Designing a minibinder against salmon prostamide/prostaglandin F synthase

The target is prostamide/prostaglandin F synthase from Atlantic salmon (Salmo salar). The site is a largely hydrophobic helical surface bordered by loops and basic residues.

Target sequence: MAKIELKPVGTNLLKSVSGESVELQSLWRDKPVVLFFLRRFGCQVCRWTAAEISKLEPDLTAHGIALVGIGPEETGLKEFKEGGFFKGDLYIDEKKQCYKDLGFKRYTALSVVPAALGKKIREVTTKAKAQGIQGNFTGDLLQSGGMLIVAKGGEKVLLHFVQDSPGDYVPLEDISKALDISANVQAGERPQCNDDVCTR

Starting binder, 85 residues: SYDFIEEFMELGGREASENLFAQFIYEFLEELERNGINVSAKSIDELKDLFKDYSYENFRDNWEDDEEIDDFIDFMSEFMERLLQ

Predicted structure:
């Protein structure tokens, strides 16, 4: 069982979209932060989840809370931004060191390859295209994601979520509860996903 | 046919896909060893037979019909043979 110590992970360097290096802990220096760690920018369910989390952005801003997304690699960043899936600031953990330190899992190729080639993934892709949310298979298919919510100044971890399977996510009400705020949003219906939709 | 596999490789890049498939094969072989099978003592044909049985036991639910899982098995068996040469 891994324990999370914010000081070691806080010193990890992220790359901003403009190419500047920043420490992870700078993101919670002046305000609480919701940190969404994506599996891949091309992951269809990750894109859907990013859009759902973004519904909270007005309420987060009203409460002085930052919304941040972190990807494990630059692959797909441009298309993700152009698709408008996420309202918060974006960063890249190029070394995936934050992912490692926060206990985000790596899937086995033994489980991912058959699922990624399976018929159900192709059917979900077709339905998701009709809804305007598409994905691809570029990038590291084995990386999982999660979420970290940190109080101002790093005083404590308000939420640490580690995905167990590719479709797992934190419901909007759980985010609001962790932050002790009210949000005026309604959750959408997620596209159907099996173990491998997010790798597409 | 292998069309669904080729489509995956086109969407993700051929080199990256082949690295992933190699990792898949090595993990399969490690699973055989965990189950008490001496992989180094097996011919490639014996490994292909073991892979077929393993695939039906563990991966069948990813496909609705036998044609596509058979194509998957054939593709990956040929890949395993080239990888292990």
């Amino acid at each position: 069982m891994a324990k999370i110590e914010l000081k070691p992970v806080g010193t990890n360097l992220l790359k901003s979209v403009s190419g500047e290096s920043v420490e992870l802990q700078s993101l919670w220096r002046d305000k609480p932060v919701v940190l969404f760690f994506l599996r891949r920018f091309g992951c269809q369910v990750c894109r859907w989840t990013a859009a759902e989390i973004s519904k909270l952005e007005p309420d987060l801003t009203a409460h002085g809370i930052a919304l941040v997304g972190i990807g494990p690699e630059e692959t797909g960043l441009k298309e993700f931004k152009e698709g408008g899936f996420f309202k918060g600031d974006l960063y890249i953990d190029e070394k995936k060191q934050c992912y490692k330190d926060l206990g985000f899992k790596r899937y086995t190729a033994l489980s991912v390859v058959p699922a990624a080639l399976g018929k159900k993934i192709r059917e979900v892709t077709t339905k998701a295209k009709a809804q305007g949310i598409q994905g691809n298979f570029t990038g590291d298919l084995l990386q999982s994601g999660g979420m970290l919510i940190v109080a101002k100044g790093g005083e404590k971890v308000l939420l640490h979520f580690v995905q167990d399977s590719p479709g797992d996510y934190v419901p909007l009400e759980d985010i609001s509860k962790a932050l002790d705020i009210s949000a005026n949003v309604q959750a959408g219906e997620r596209p159907q996903c099996n173990d491998d939709v997010c790798t597409r | 046919s292998y069309d669904f596999i080729e489509e995956f490789m086109e969407l993700g890049g051929r080199e990256a896909s082949e690295n992933l498939f190699a990792q898949f094969i090595y993990e399969f072989l490690e699973e055989l060893e965990r189950n008490g099978i001496n992989v180094s003592a097996k011919s490639i044909d014996e490994l292909k037979d073991l892979f077929k049985d393993y695939s039906y036991e563990n991966f069948r639910d990813n496909w609705e019909d036998d044609e596509e899982i058979d194509d998957f098995i054939d593709f990956m068996s040929e890949f395993m043979e080239r990888l292990l040469q």

At the start, the binder's four helices cover target Ala109, Leu110, Val113, Pro114 and Leu117, and helix 1 also reaches the target loop carrying Phe137. All structures here are computer models, and their effects on binding are predicted rather than measured. Every substitution is made in the binder and judged against the current lead, initially the starting design.

1. G12Y is predicted to leave the stability of the complex about unchanged. Binder Gly12, in helix 1, only grazes target Phe137 and Thr138, whereas tyrosine hydrogen-bonds to the target backbone at Gly139 and rests against Leu141. Binder Ile5 and Leu11 lose hydrophobic contacts, which may cancel the gains. The substitution is not kept.

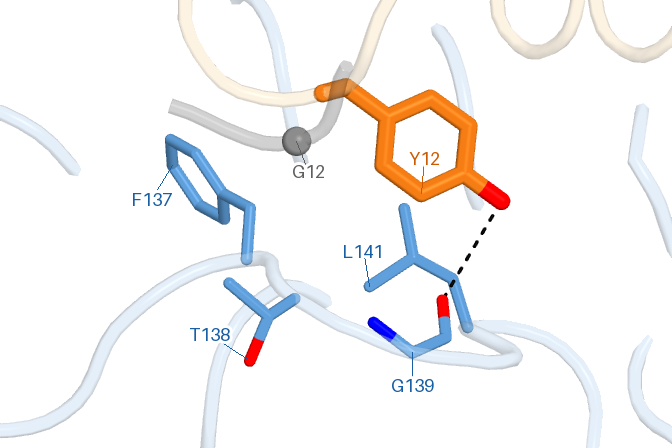
G12Y beside target Phe137, Thr138, Gly139 and Leu141, with the old side chain gray, the new one orange and target residues blue. These views use one predicted model apiece and draw its polar contacts as dashes; the description keeps to bonds found in a majority of the models.

2. G12L probably destabilizes the modelled complex and is dropped. Leucine merely brushes target Phe137 and Gly139, while binder Phe8 and Leu11 both lose their packing against Phe137. The added bulk may disturb its neighbours without the compensating contacts that tyrosine makes.

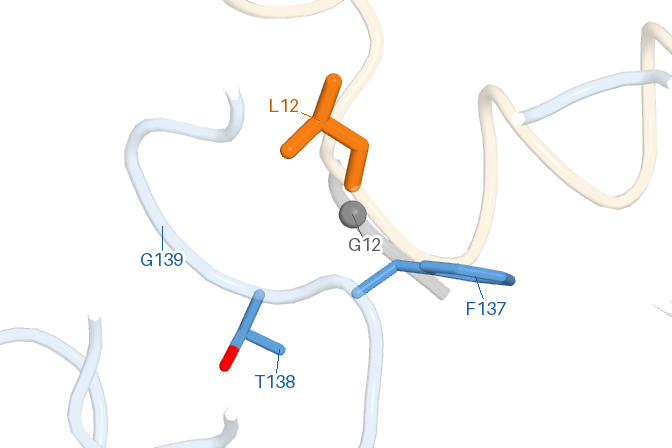
G12L with target Phe137, Thr138 and Gly139.

3. For G12T+E27S, the prediction is essentially no change. Binder Thr12 settles against target Phe137. In helix 2, Ser27 touches target Leu110 but lacks the hydrogen bonds that the longer glutamate makes to the target backbone at Ala109 and Leu110. A gain may be offsetting a loss, and neither substitution is carried forward.

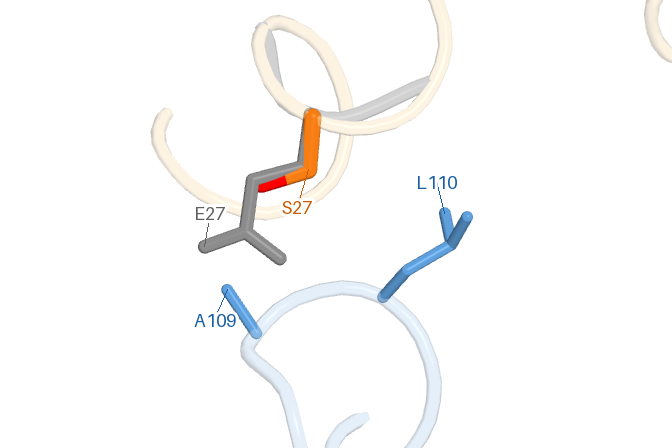
E27S near target Ala109 and Leu110, with the old binder overlaid on the new pose.

4. N62Y has no appreciable effect on predicted stability. Binder Asn62, in helix 3, contacts target Pro114 and shares a backbone hydrogen bond with target Lys119. Tyrosine preserves both and also reaches target Ala115, an addition that apparently counts for little. The current lead stays.

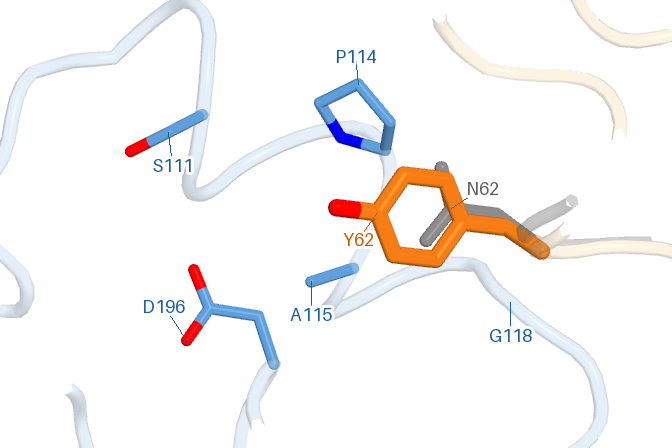
N62Y with target Ser111, Pro114, Ala115 and Gly118.

5. F8V+F28I is predicted neither to stabilize nor to destabilize the complex. In helix 1, the smaller Val8 retains target Leu117 and Phe137 but gives up Ala116 and Leu141. In helix 2, Ile28 fits against target Leu110, which phenylalanine hardly reached. That contact and a new salt bridge from binder Glu7 to target Lys129 may balance the losses. The pair is set aside.

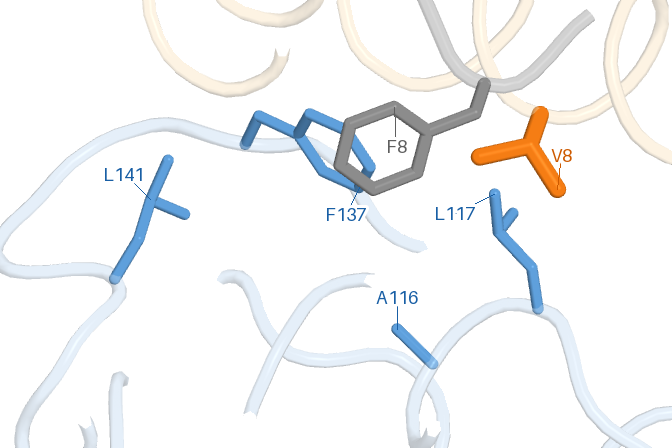
F8V with target Ala116, Leu117, Phe137 and Leu141.

6. With W63F+E78N, computed stability stays level. Phenylalanine at binder loop position 63 still covers target Pro114 and Leu117, but it loses Gly118 and, having no ring NH, cannot hydrogen-bond to the Leu117 backbone. Position 78, in helix 4, makes no lasting target contact in either form. Neither substitution is adopted here.

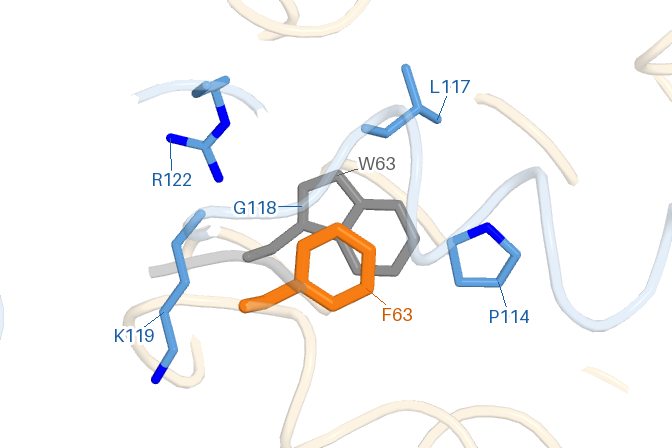
W63F among target Pro114, Leu117, Gly118 and Arg122.

7. F24I is predicted to destabilize the complex. Binder Phe24, in helix 2, spans target Ala109, Leu110, Val113 and Pro114. Isoleucine no longer reaches Pro114, and nearby binder Phe21 loses target Val113. The broad ring seems to cover this patch better than a compact branched chain, so Phe24 stays.

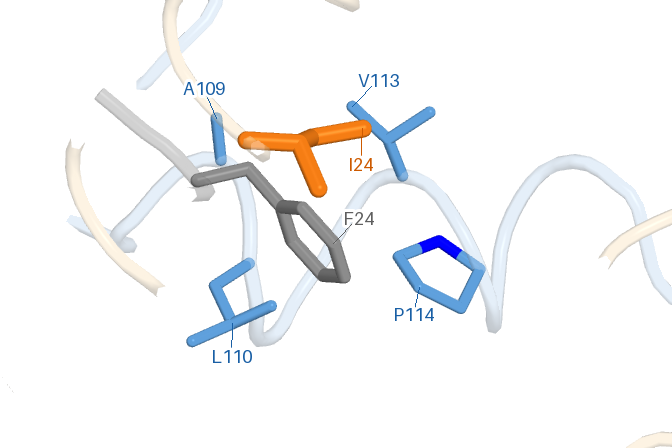
F24I against target Ala109, Leu110, Val113 and Pro114.

8. E7D+W63F is predicted to stabilize the complex and becomes the current lead. Position 7, in helix 1, has no persistent target contact before or after. Binder Phe63 again covers target Pro114 and Leu117, and binder Ala16 gains target Phe137. Both features also appear in trial 6, so the contacts do not explain the improvement, and neither substitution can take the credit alone.

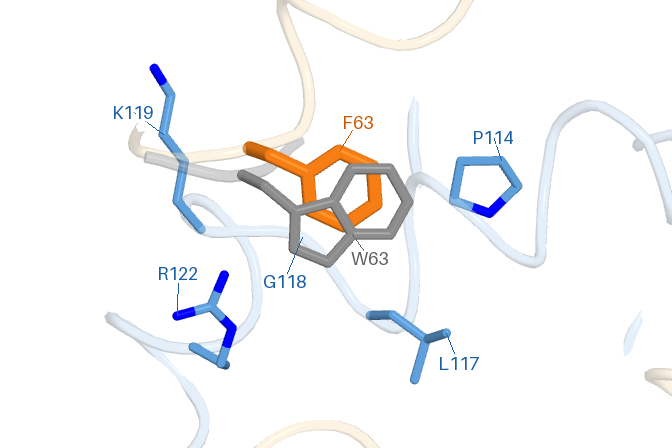
W63F with target Pro114, Leu117, Gly118, Lys119 and Arg122.

9. L11Q stabilizes the modelled complex and is carried forward. Binder Leu11, in helix 1, lies against target Gly135 and Phe137, while glutamine meets target Gln44 and hydrogen-bonds to it. An amide can both donate and accept hydrogen bonds, which plausibly suits this polar neighbour better than a hydrocarbon does.

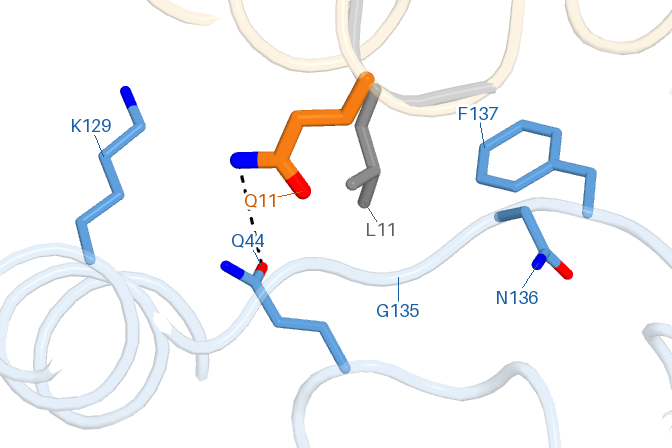
L11Q with target Gln44, Gly135, Asn136 and Phe137.

10. K52P is also predicted to stabilize the complex, and it joins the current lead. Neither lysine nor proline at this helix 3 position maintains contact with the target, so the interface offers no explanation. Proline restricts the backbone and might influence the binder's local shape, but that is conjecture.

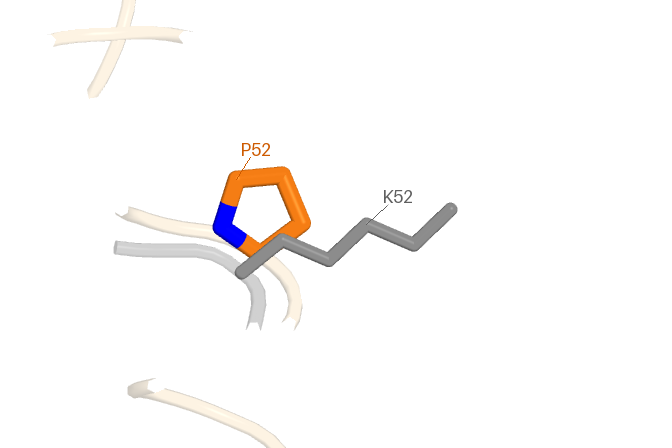
K52P, with no target residue near enough to draw.

11. Q11L+I69L yields a complex predicted to be less stable, and the pair is discarded. Binder Leu11 touches target Gln44, Gly135 and Phe137, as Gln11 does in the current lead, but cannot form the hydrogen bond to Gln44. Position 69, in helix 4, has no steady target partner either way. Given trial 9, the missing hydrogen bond is the likely cause.

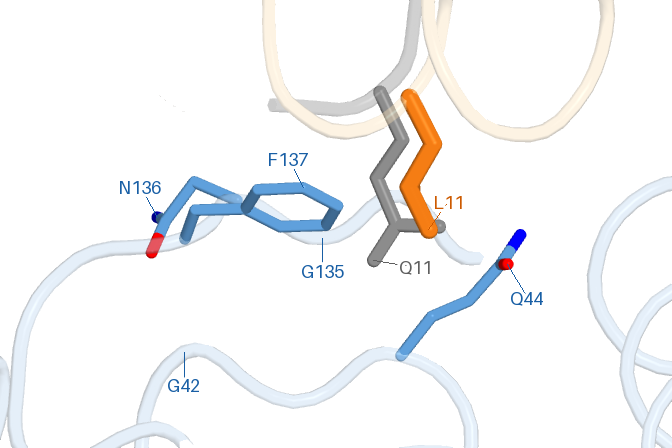
Q11L beside target Gly42, Gln44, Gly135 and Phe137.

12. D7E+F63Y is predicted to destabilize the complex greatly and is rejected. In the current lead, binder Asp7 skims target Lys129 and binder Phe63 covers target Pro114 and Leu117. The variant cannot be placed reliably on the target, so its contacts are unknown. Tyrosine's hydroxyl might be poorly accommodated, but its effect cannot be separated from that of Glu7.

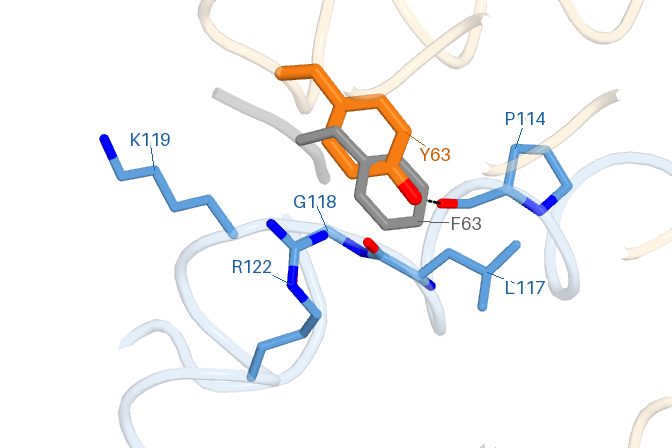
F63Y near target Pro114, Leu117 and Gly118, with the old binder overlaid on the new pose.

13. For S17M+D61Y, the prediction is a large destabilization. Binder Ser17, in helix 2, lightly touches target Phe137, while methionine extends to target Leu141. Position 61, in helix 3, only grazes target Lys119 in either form. Despite some new packing elsewhere, binder Gln11 loses its hydrogen bond to target Gln44, and binder Ala16 loses target Phe137. This rearrangement may account for the cost, though neither substitution is tested alone. Both are dropped.

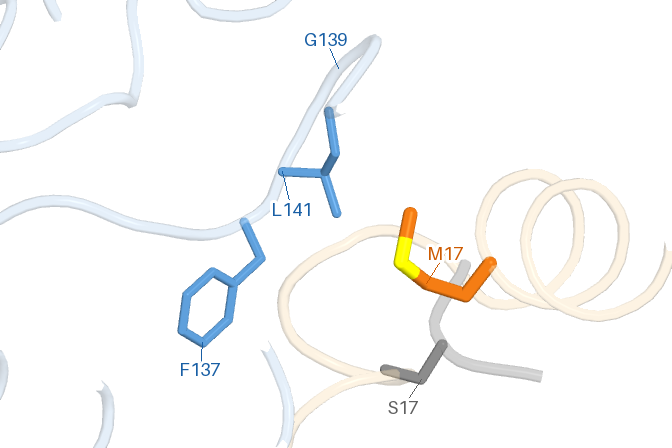
S17M with target Phe137, Gly139 and Leu141.

14. I69L alone makes little predicted difference and is not kept. The residue still has no steady target contact, although binder Phe63 picks up target Gly118 and binder Phe72 picks up target Val113. The same additions occur in trial 11, which strengthens the inference that Q11L causes the loss there.

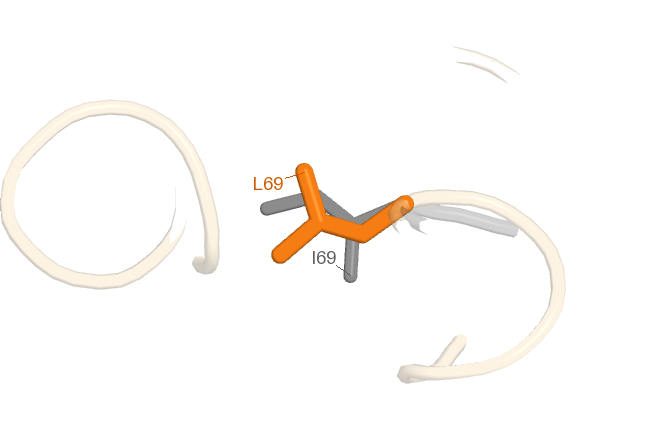
I69L, with no target residue close enough to show.

15. N62Y+E64A leaves predicted stability much as it was. Binder Tyr62 again adds target Ala115, and Ala64, in the following loop, sits against target Lys119, which glutamate scarcely touched. Binder Phe63 meanwhile loses target Pro114. As in trial 4, extra contact here brings no evident benefit, and the current lead stands.

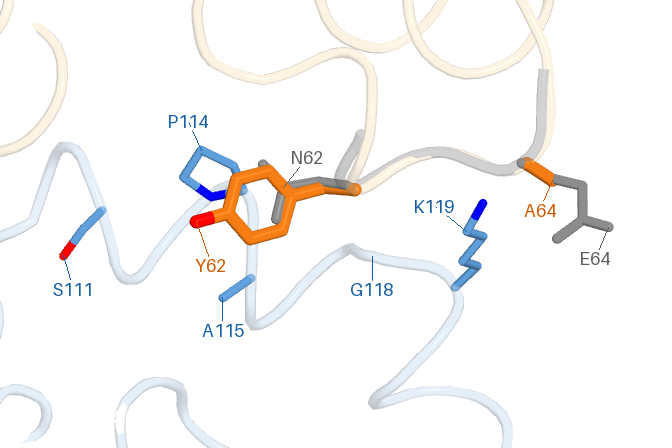
N62Y+E64A with target Pro114, Ala115, Gly118 and Lys119.

The best design is the one reached in trial 10, carrying E7D+L11Q+K52P+W63F. It is predicted to form a far more stable complex than the starting design, and its interface is modelled with confidence.

Final sequence: SYDFIEDFMEQGGREASENLFAQFIYEFLEELERNGINVSAKSIDELKDLFPDYSYENFRDNFEDDEEIDDFIDFMSEFMERLLQ

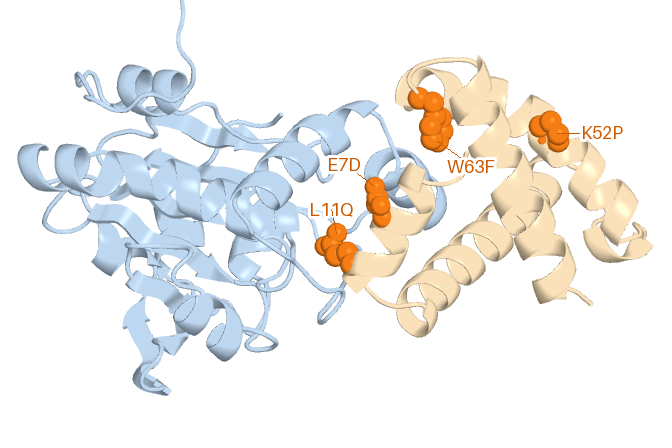
The final complex, with the target pale blue, the binder pale orange and the side chains of E7D+L11Q+K52P+W63F as orange spheres.

The predictions favor a binder that covers the target's hydrophobic helical surface with broad nonpolar side chains. Binder Phe24 sits centrally and does better than isoleucine. Binder Leu20, Phe21, Tyr54 and Phe59 help cover target Leu110, Val113 and Pro114, while binder Phe4, Ile5, Phe8, Phe63 and Phe72 gather around target Leu117. Most of these roles rest on modelled contacts alone.

Among polar contacts, the clearest preference is for glutamine at binder position 11, hydrogen-bonded to target Gln44. Binder Glu27 bonds to the target backbone and binder Glu68 pairs with target Arg122, though neither is shown to be essential. The predictions also favor Pro52, and Asp7 together with Phe63, for reasons the contacts leave open.

They disfavor isoleucine at binder position 24, a return to leucine at 11, probably leucine at 12, and especially the pairs D7E+F63Y and S17M+D61Y. Added contacts at positions 12, 62 and 64 bring no predicted gain in the variants tried, so a new contact should be weighed against whatever its neighbours lose.